Engineer: The target is the YokE-like PH domain-containing protein from Treponema parvum.

Target sequence: MEAGQQRDIKQFYKDFSDKVKDIVVSLEFVSLEAEPCVFEALNLKKNASGQLWGLLVFCSKNIYFYVVPYESSVNIILRRTFGGKRVQEQLLNITELDSLEFKKPPKKWYDFLFYTGFGKIDMEFYDKQGNKMTVHVSTQHKADIVLEKIAAVKTVDV

Starting minibinder: ENYFERRFREFNEALEELLRAIREDPDDDERKRRIARRIARMIRETEFGKFGFLQAVDAAADEDPEDLEEAKRLVFDALREN

Analyst: All structures and outcomes here are computed predictions, not measurements.

Engineer: Is predicted binding lost with aspartate in place of both Asn12 and Lys50 on the binder?

Analyst: No, it's predicted to be preserved, and the starting design remains the running best. On helix 1, Asp12 still lies against the target's Tyr70 and adds a salt bridge to its Arg86. On helix 3, position 50 only grazes the target with either side chain.

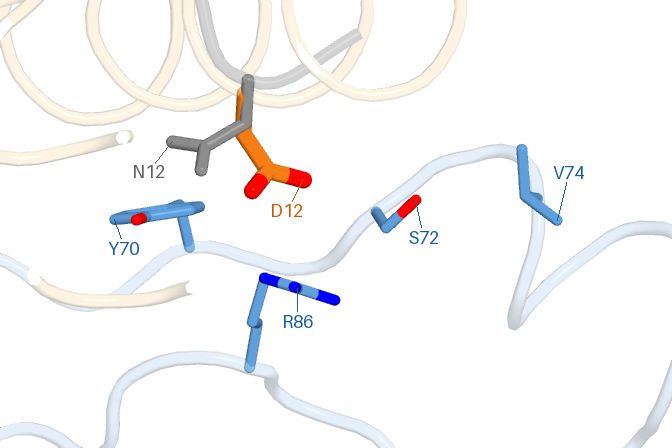
Aspartate in place of Asn12 near target Tyr70 and Arg86, with the old side chain gray, the new one orange and target residues blue. In every panel, a dashed line is a polar contact in that particular model; the text follows the consensus of the predictions, so the two can differ.

Engineer: Could you check whether leucine in place of Phe8, lysine in place of Glu47 and isoleucine in place of Phe48 give the target a stronger predicted partner?

Analyst: Yes, a stronger one in the model, and this becomes the running best. Leu8, on helix 1, keeps target Val68 and Tyr70 but gives up Phe29. In the loop before helix 3, Lys47 retains backbone hydrogen bonds to target Gln5 and Gln140 and adds contact with Ile9, while Ile48 meets target Phe29 as phenylalanine did. The smaller hydrophobic side chains may fit better, but no mutation can be credited alone.

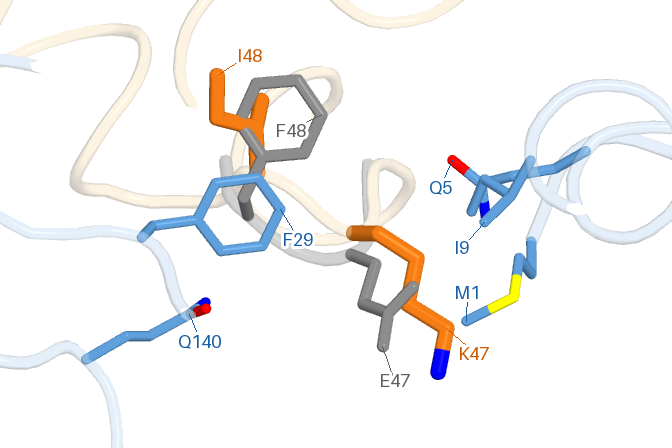
Lysine in place of Glu47 and isoleucine in place of Phe48, with target Gln5, Ile9, Phe29 and Gln140.

Engineer: Do aspartate in place of Asn2, asparagine in place of Arg9 and arginine in place of Glu63 reduce modelled binding?

Analyst: Yes, they reduce it sharply in the prediction. Near the binder's N-terminus, Asp2 loosens the contact with target Phe12, perhaps because a charge suits that ring poorly. Asn9, on helix 1, gains a hydrogen bond to the backbone of target Glu71, while loop position 63 stays peripheral.

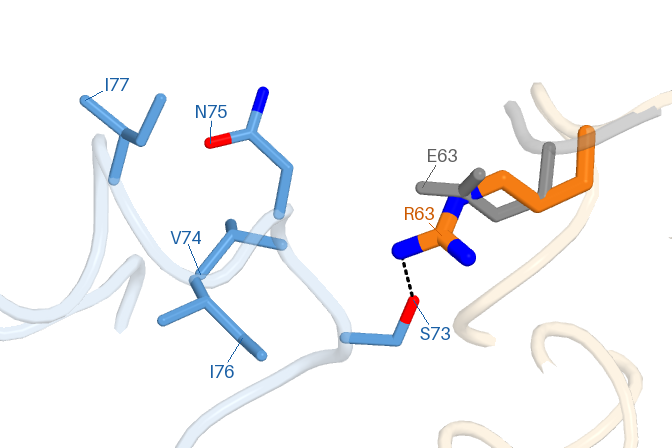
Arginine in place of Glu63, with target Val74, Asn75 and Ile76.

Engineer: Is computed binding lost with aspartate in place of Asn12 and arginine in place of Lys50?

Analyst: No, a gain is predicted, and both join the running best. Asp12 keeps target Tyr70 and trades contact with Val74 for hydrogen bonds to Ser72 and the Ser73 backbone. Where lysine had no lasting contact, Arg50 hydrogen-bonds to the backbone of target Gly117 and rests on Phe118. Asp12 gave no gain earlier, which hints that arginine matters, though the accompanying mutation and background both differed.

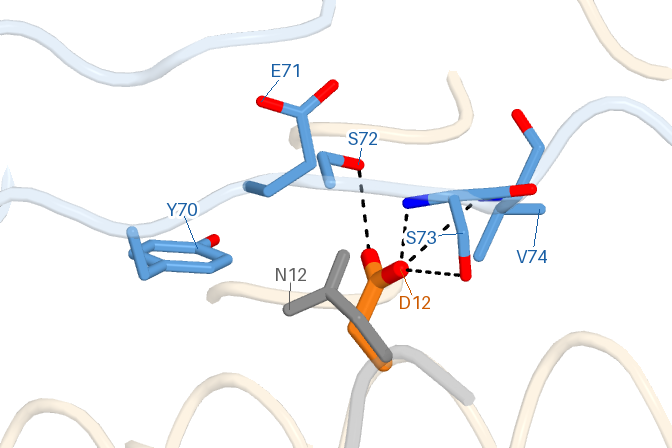
Aspartate in place of Asn12, with target Tyr70, Ser72 and Ser73.

Engineer: Would leucine in place of Glu16, histidine in place of Gln55 and aspartate in place of Asn82 make a stronger predicted partner?

Analyst: No, an equivalent one is expected, so they aren't kept. Leu16, on helix 1, exchanges target Ile76 for Val74, Ile77 and Leu78. His55, on helix 3, keeps target Trp53 and adds Phe29 and Tyr70. The binder's terminal residue 82 stays clear. The extra contacts bring no evident benefit.

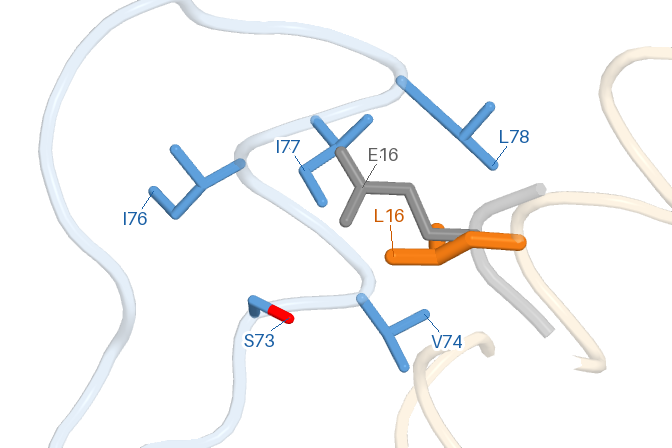
Leucine in place of Glu16, with target Val74, Ile76, Ile77 and Leu78.

Engineer: Do tyrosine in place of Arg50 and asparagine in place of Leu54 reduce predicted binding?

Analyst: Yes, the modelled drop is large. Tyr50 still touches target Phe118 but lacks arginine's hydrogen bond to Gly117. A turn along helix 3, Asn54 keeps target Trp53 and loses Phe118. A polar amide probably bridges those rings less well than leucine.

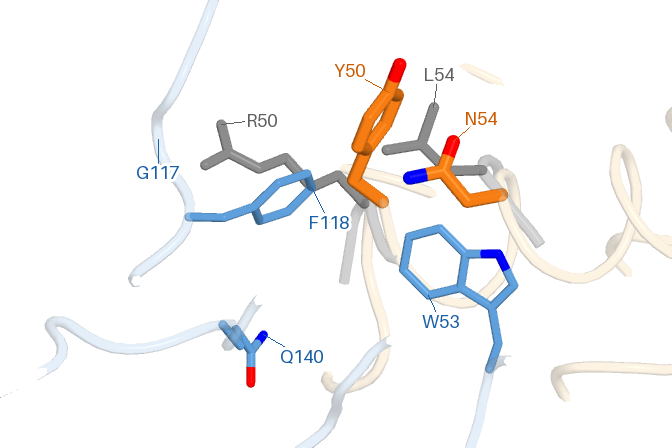
Tyrosine in place of Arg50 and asparagine in place of Leu54, with target Trp53, Gly117 and Phe118.

Engineer: Is modelled binding lost with leucine in place of Glu5 and histidine in place of Arg6?

Analyst: Yes, predicted binding declines steeply. Early in helix 1, Leu5 leaves target Val68 and Pro69 for Tyr70. His6 loses the salt bridge to target Asp8, plausibly because histidine is shorter and mostly uncharged. Farther off, binder Asp58 loses its hydrogen bond to target Trp53.

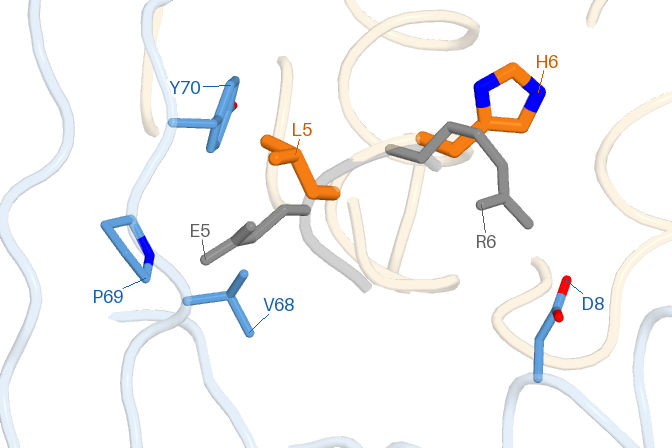
Leucine in place of Glu5 and histidine in place of Arg6, with target Asp8, Val68, Pro69 and Tyr70.

Engineer: Could you check whether tryptophan in place of Leu8 and tyrosine in place of Asp12 give a stronger computed partner?

Analyst: No, a weaker one is predicted. In the running best, Leu8 touches target Phe29 as well as Val68 and Tyr70, whereas Trp8 only brushes the latter two. Tyr12 keeps target Tyr70 but forfeits the hydrogen bonds to Ser72 and Ser73. The binder also shifts position, suggesting the rings are too bulky.

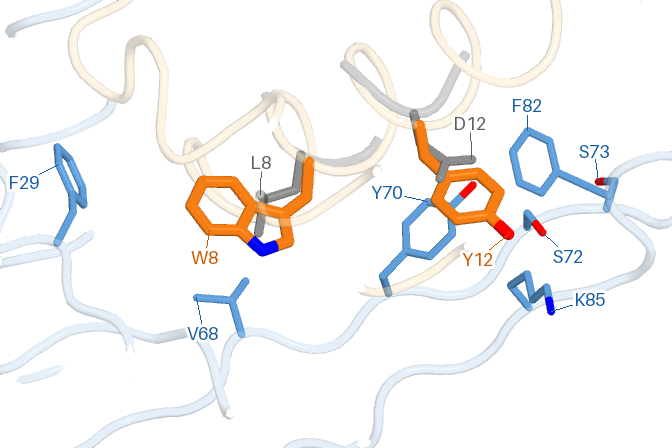
Tryptophan in place of Leu8 and tyrosine in place of Asp12, with target Phe29, Val68, Tyr70 and Ser72.

Engineer: Do phenylalanine in place of Tyr3 and glutamate in place of Asp58 reduce expected binding?

Analyst: Yes, they greatly reduce it in the model. On helix 1, Phe3 still lies against target Gln5, Asp8 and Ile9 but has no hydroxyl to bond with Gln5. On helix 3, Asp58 hydrogen-bonds to target Asn47, Ser49 and Trp53, and the longer glutamate keeps only the Ser49 bond. Precise polar geometry seems to matter at one or both sites.

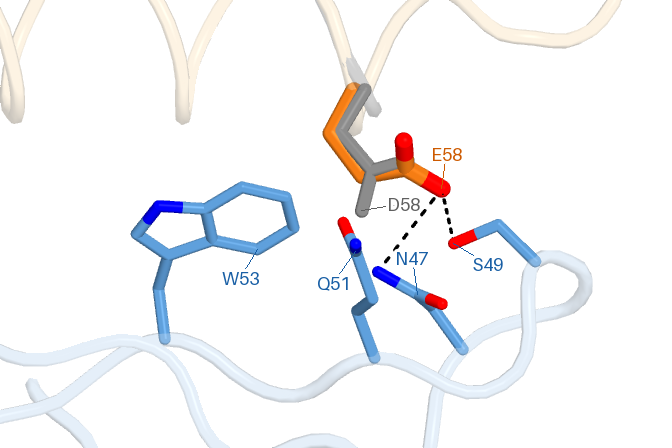
Glutamate in place of Asp58, with target Asn47, Ser49 and Trp53.

Engineer: Is predicted binding lost with leucine in place of Glu45 and alanine in place of Phe51?

Analyst: Yes, computed binding declines. Phe51, on helix 3, nestles among target Phe29, Val30, Trp53, Phe118, Ser138, Thr139 and Gln140. Alanine reaches only Phe29, Trp53 and Gln140, probably leaving the pocket underfilled. Leu45, on helix 2, turns a glancing contact with target Gln5 into a backbone hydrogen bond.

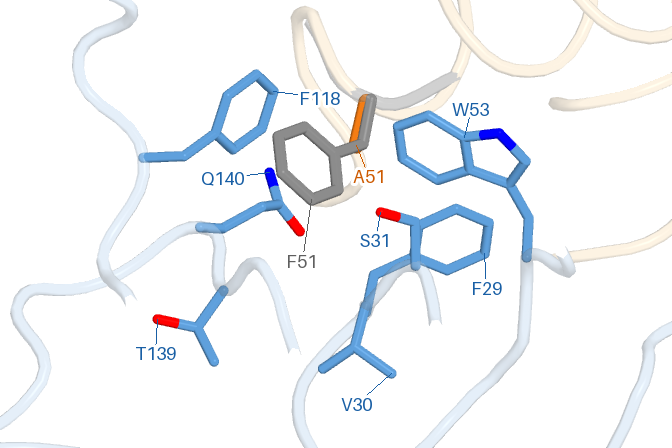
Alanine in place of Phe51, with target Phe29, Val30, Trp53 and Phe118.

Engineer: Would tryptophan in place of Leu19 and phenylalanine in place of Ile48 make a stronger modelled partner than the running best?

Analyst: No, the prediction is a weaker one. Trp19, on helix 1, reaches target Ile77 and Leu78, which leucine doesn't. Phe48 keeps target Phe29 but loses the backbone hydrogen bond to Gln140, so isoleucine may seat the loop better.

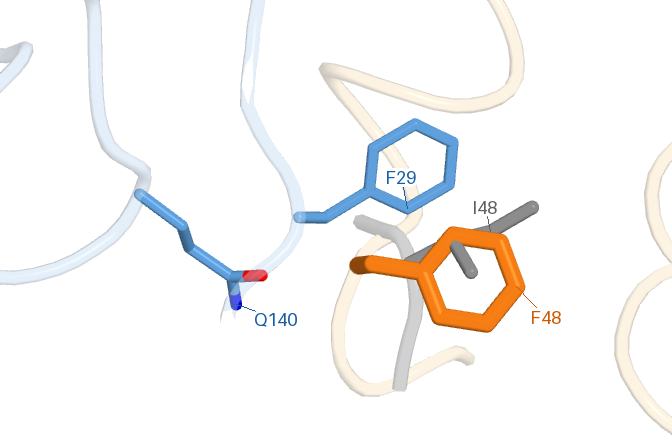
Phenylalanine in place of Ile48, with target Phe29 and Gln140.

Engineer: Do arginine in place of Phe51 and isoleucine in place of Gln55 reduce computed binding?

Analyst: Yes, a large reduction is predicted. Arg51 hydrogen-bonds to target Ser138 and the Thr139 backbone but loses Val30 and Phe118. Ile55 adds target Phe29 and Tyr70 to its Trp53 contact, while binder Leu54 slips off target Phe118. A charge in this largely aromatic pocket likely costs more than the new bonds return.

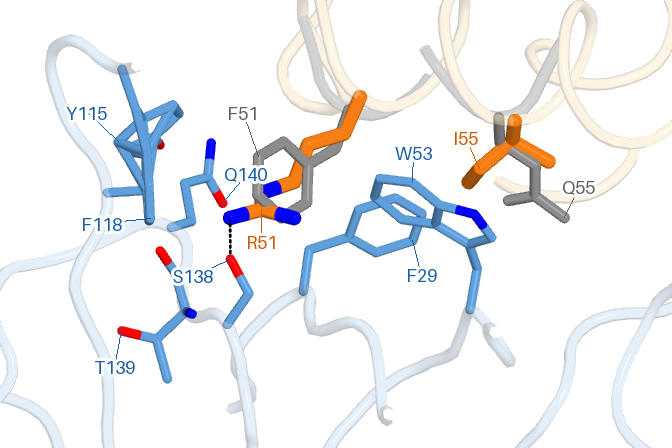
Arginine in place of Phe51 and isoleucine in place of Gln55, with target Phe29, Trp53, Phe118 and Ser138.

Engineer: Is expected binding lost with phenylalanine in place of Arg7 and glutamine in place of Arg23?

Analyst: Yes, modelled binding falls sharply. On helix 1, Phe7 meets target Phe29 where arginine only skimmed Gln5, and position 23 stays out of contact. Binder Lys47 loses target Ile9, and binder Phe51 loses target Ser138, but these changes don't readily explain so large a drop.

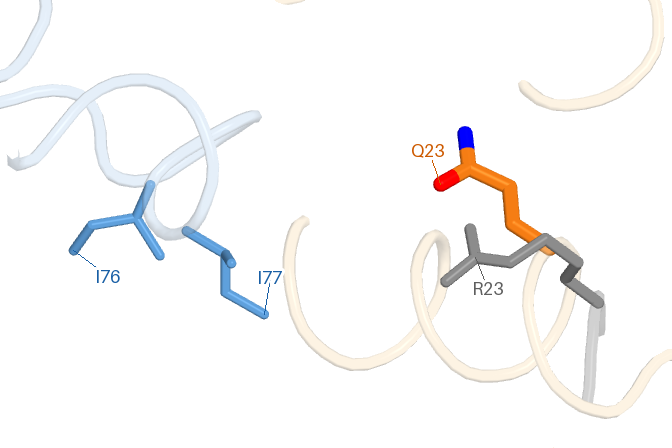
Glutamine in place of Arg23, with target Ile76 and Ile77.

Engineer: Could you check whether asparagine in place of both Thr46 and Ile48 gives a stronger predicted partner?

Analyst: No, a far weaker one in the model. Loop position 46 only grazes target Gln5 either way. Asn48 still touches target Phe29 but loses the backbone hydrogen bond to Gln140, and its amide is probably a poor match for the ring.

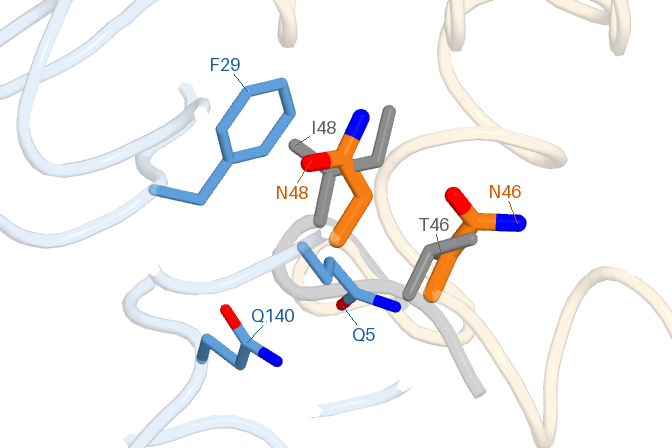
Asparagine in place of Thr46 and Ile48, with target Gln5, Phe29 and Gln140.

Engineer: Do glutamine in place of Leu8, lysine in place of Arg23 and arginine in place of Glu45 reduce modelled binding?

Analyst: Yes, they're predicted to reduce it. Gln8 keeps target Tyr70 but loses Phe29 and Val68, consistent with that patch preferring a nonpolar side chain. Lys23 stays off the target, and Arg45 gains a backbone hydrogen bond to target Gln5.

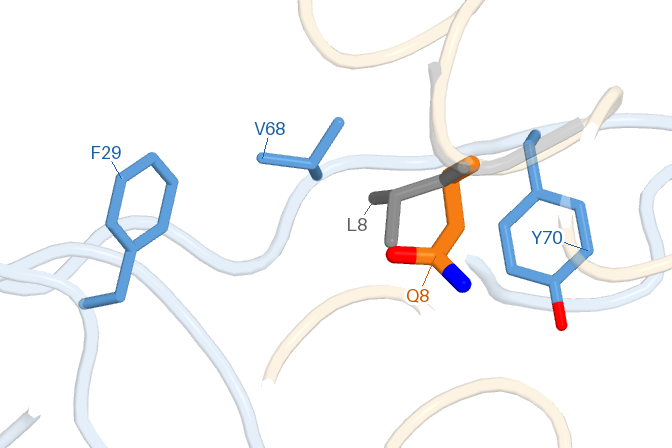
Glutamine in place of Leu8, with target Phe29, Val68 and Tyr70.

Engineer: Is computed binding lost with lysine in place of Leu8, histidine in place of Glu16 and alanine in place of Arg23?

Analyst: Yes, predicted binding declines. Lys8 keeps target Tyr70 but swaps packing against Phe29 and Val68 for a hydrogen bond to the Val68 backbone. His16 loses target Ile76, and position 23 remains uninvolved. As in the previous round, lost hydrophobic contact is a plausible cause.

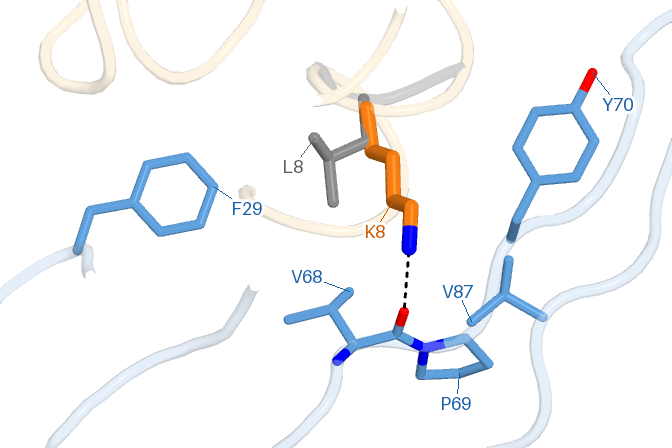
Lysine in place of Leu8, with target Phe29, Val68 and Tyr70.

Engineer: Would valine in place of Ile48, asparagine in place of Asp58 and phenylalanine in place of Asp62 make a stronger modelled partner?

Analyst: No, a weaker one is expected. Val48 keeps target Phe29 without the backbone bond to Gln140. Asn58 still hydrogen-bonds to target Asn47 and Ser49, but its bond to Trp53 gives way to one with Gln51. Either change could matter, while loop position 62 has no lasting contact before or after.

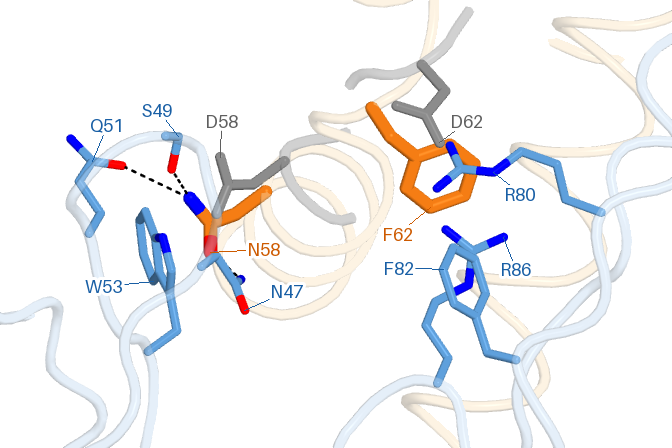
Asparagine in place of Asp58 and phenylalanine in place of Asp62, with target Asn47, Ser49, Gln51 and Trp53.

Engineer: Do alanine in place of Arg9, glutamate in place of Asp12 and valine in place of Ala60 reduce predicted binding?

Analyst: Yes, they reduce it in the model. Glu12 hydrogen-bonds to target Tyr70 and Ser72 but loses the packing against Tyr70 and the bond to the Ser73 backbone, perhaps through its extra length. Binder position 9 stays marginal, and position 60, on helix 3, stays clear of the target.

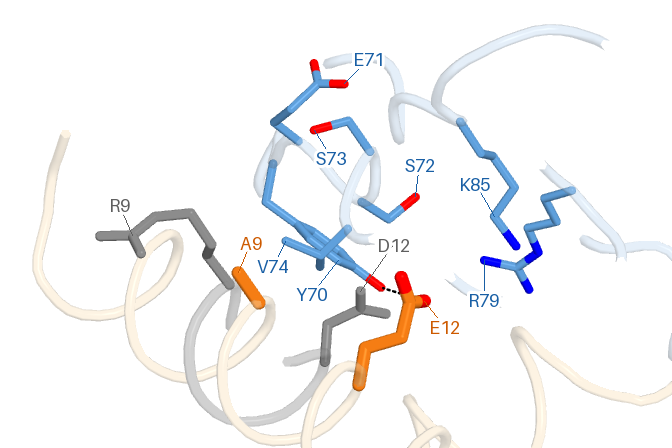
Glutamate in place of Asp12 and alanine in place of Arg9, with target Tyr70, Glu71, Ser72 and Ser73.

Engineer: Which design is best overall?

Analyst: The one from the fourth round, carrying Leu8, Asp12, Lys47, Ile48 and Arg50. It's predicted to bind far better than the start, with a confidently modelled interface.

Final sequence: ENYFERRLREFDEALEELLRAIREDPDDDERKRRIARRIARMIRETKIGRFGFLQAVDAAADEDPEDLEEAKRLVFDALREN

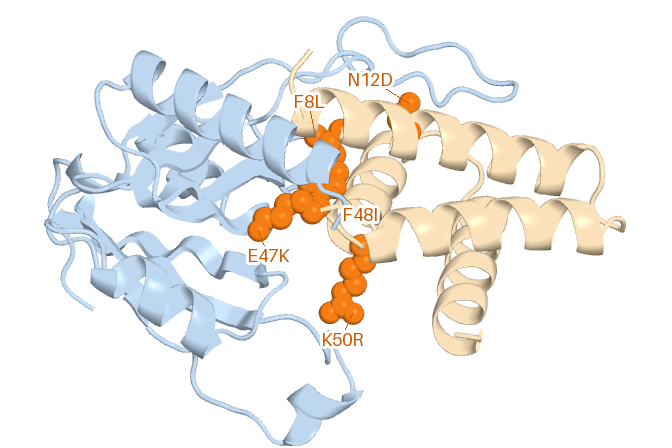
The final complex, with the target pale blue, the binder pale orange and side chains that differ from the start as orange spheres.

Engineer: What does this target want from a binder?

Analyst: The mutations come in groups, so individual preferences are inferred. The predictions favor a hydrophobic center: binder Phe51 among target Phe29, Trp53 and Phe118, flanked by binder Ile48 and Leu54. Helix 1 extends it with a medium-sized Leu8 against target Val68 and Tyr70, and with Phe4, never varied, against target Phe12, Leu27 and Leu55.

Around that center, they favor well-matched polar groups. Naming the binder first, Tyr3 bonds to Gln5, Arg6 to Asp8, Asp12 to Ser72 and Ser73, Arg50 to Gly117, and Asp58 to Asn47, Ser49 and Trp53. Backbone hydrogen bonds tie the binder's Lys47 and Ile48 to target Gln140.

On the binder, they disfavor shrinking or charging position 51, polar residues at 8, 48 or 54, large rings at 8 or 48, and lengthening Asp12 or Asp58. Extra hydrophobic contact out at target Ile77 and Leu78 brings no predicted gain in these combinations.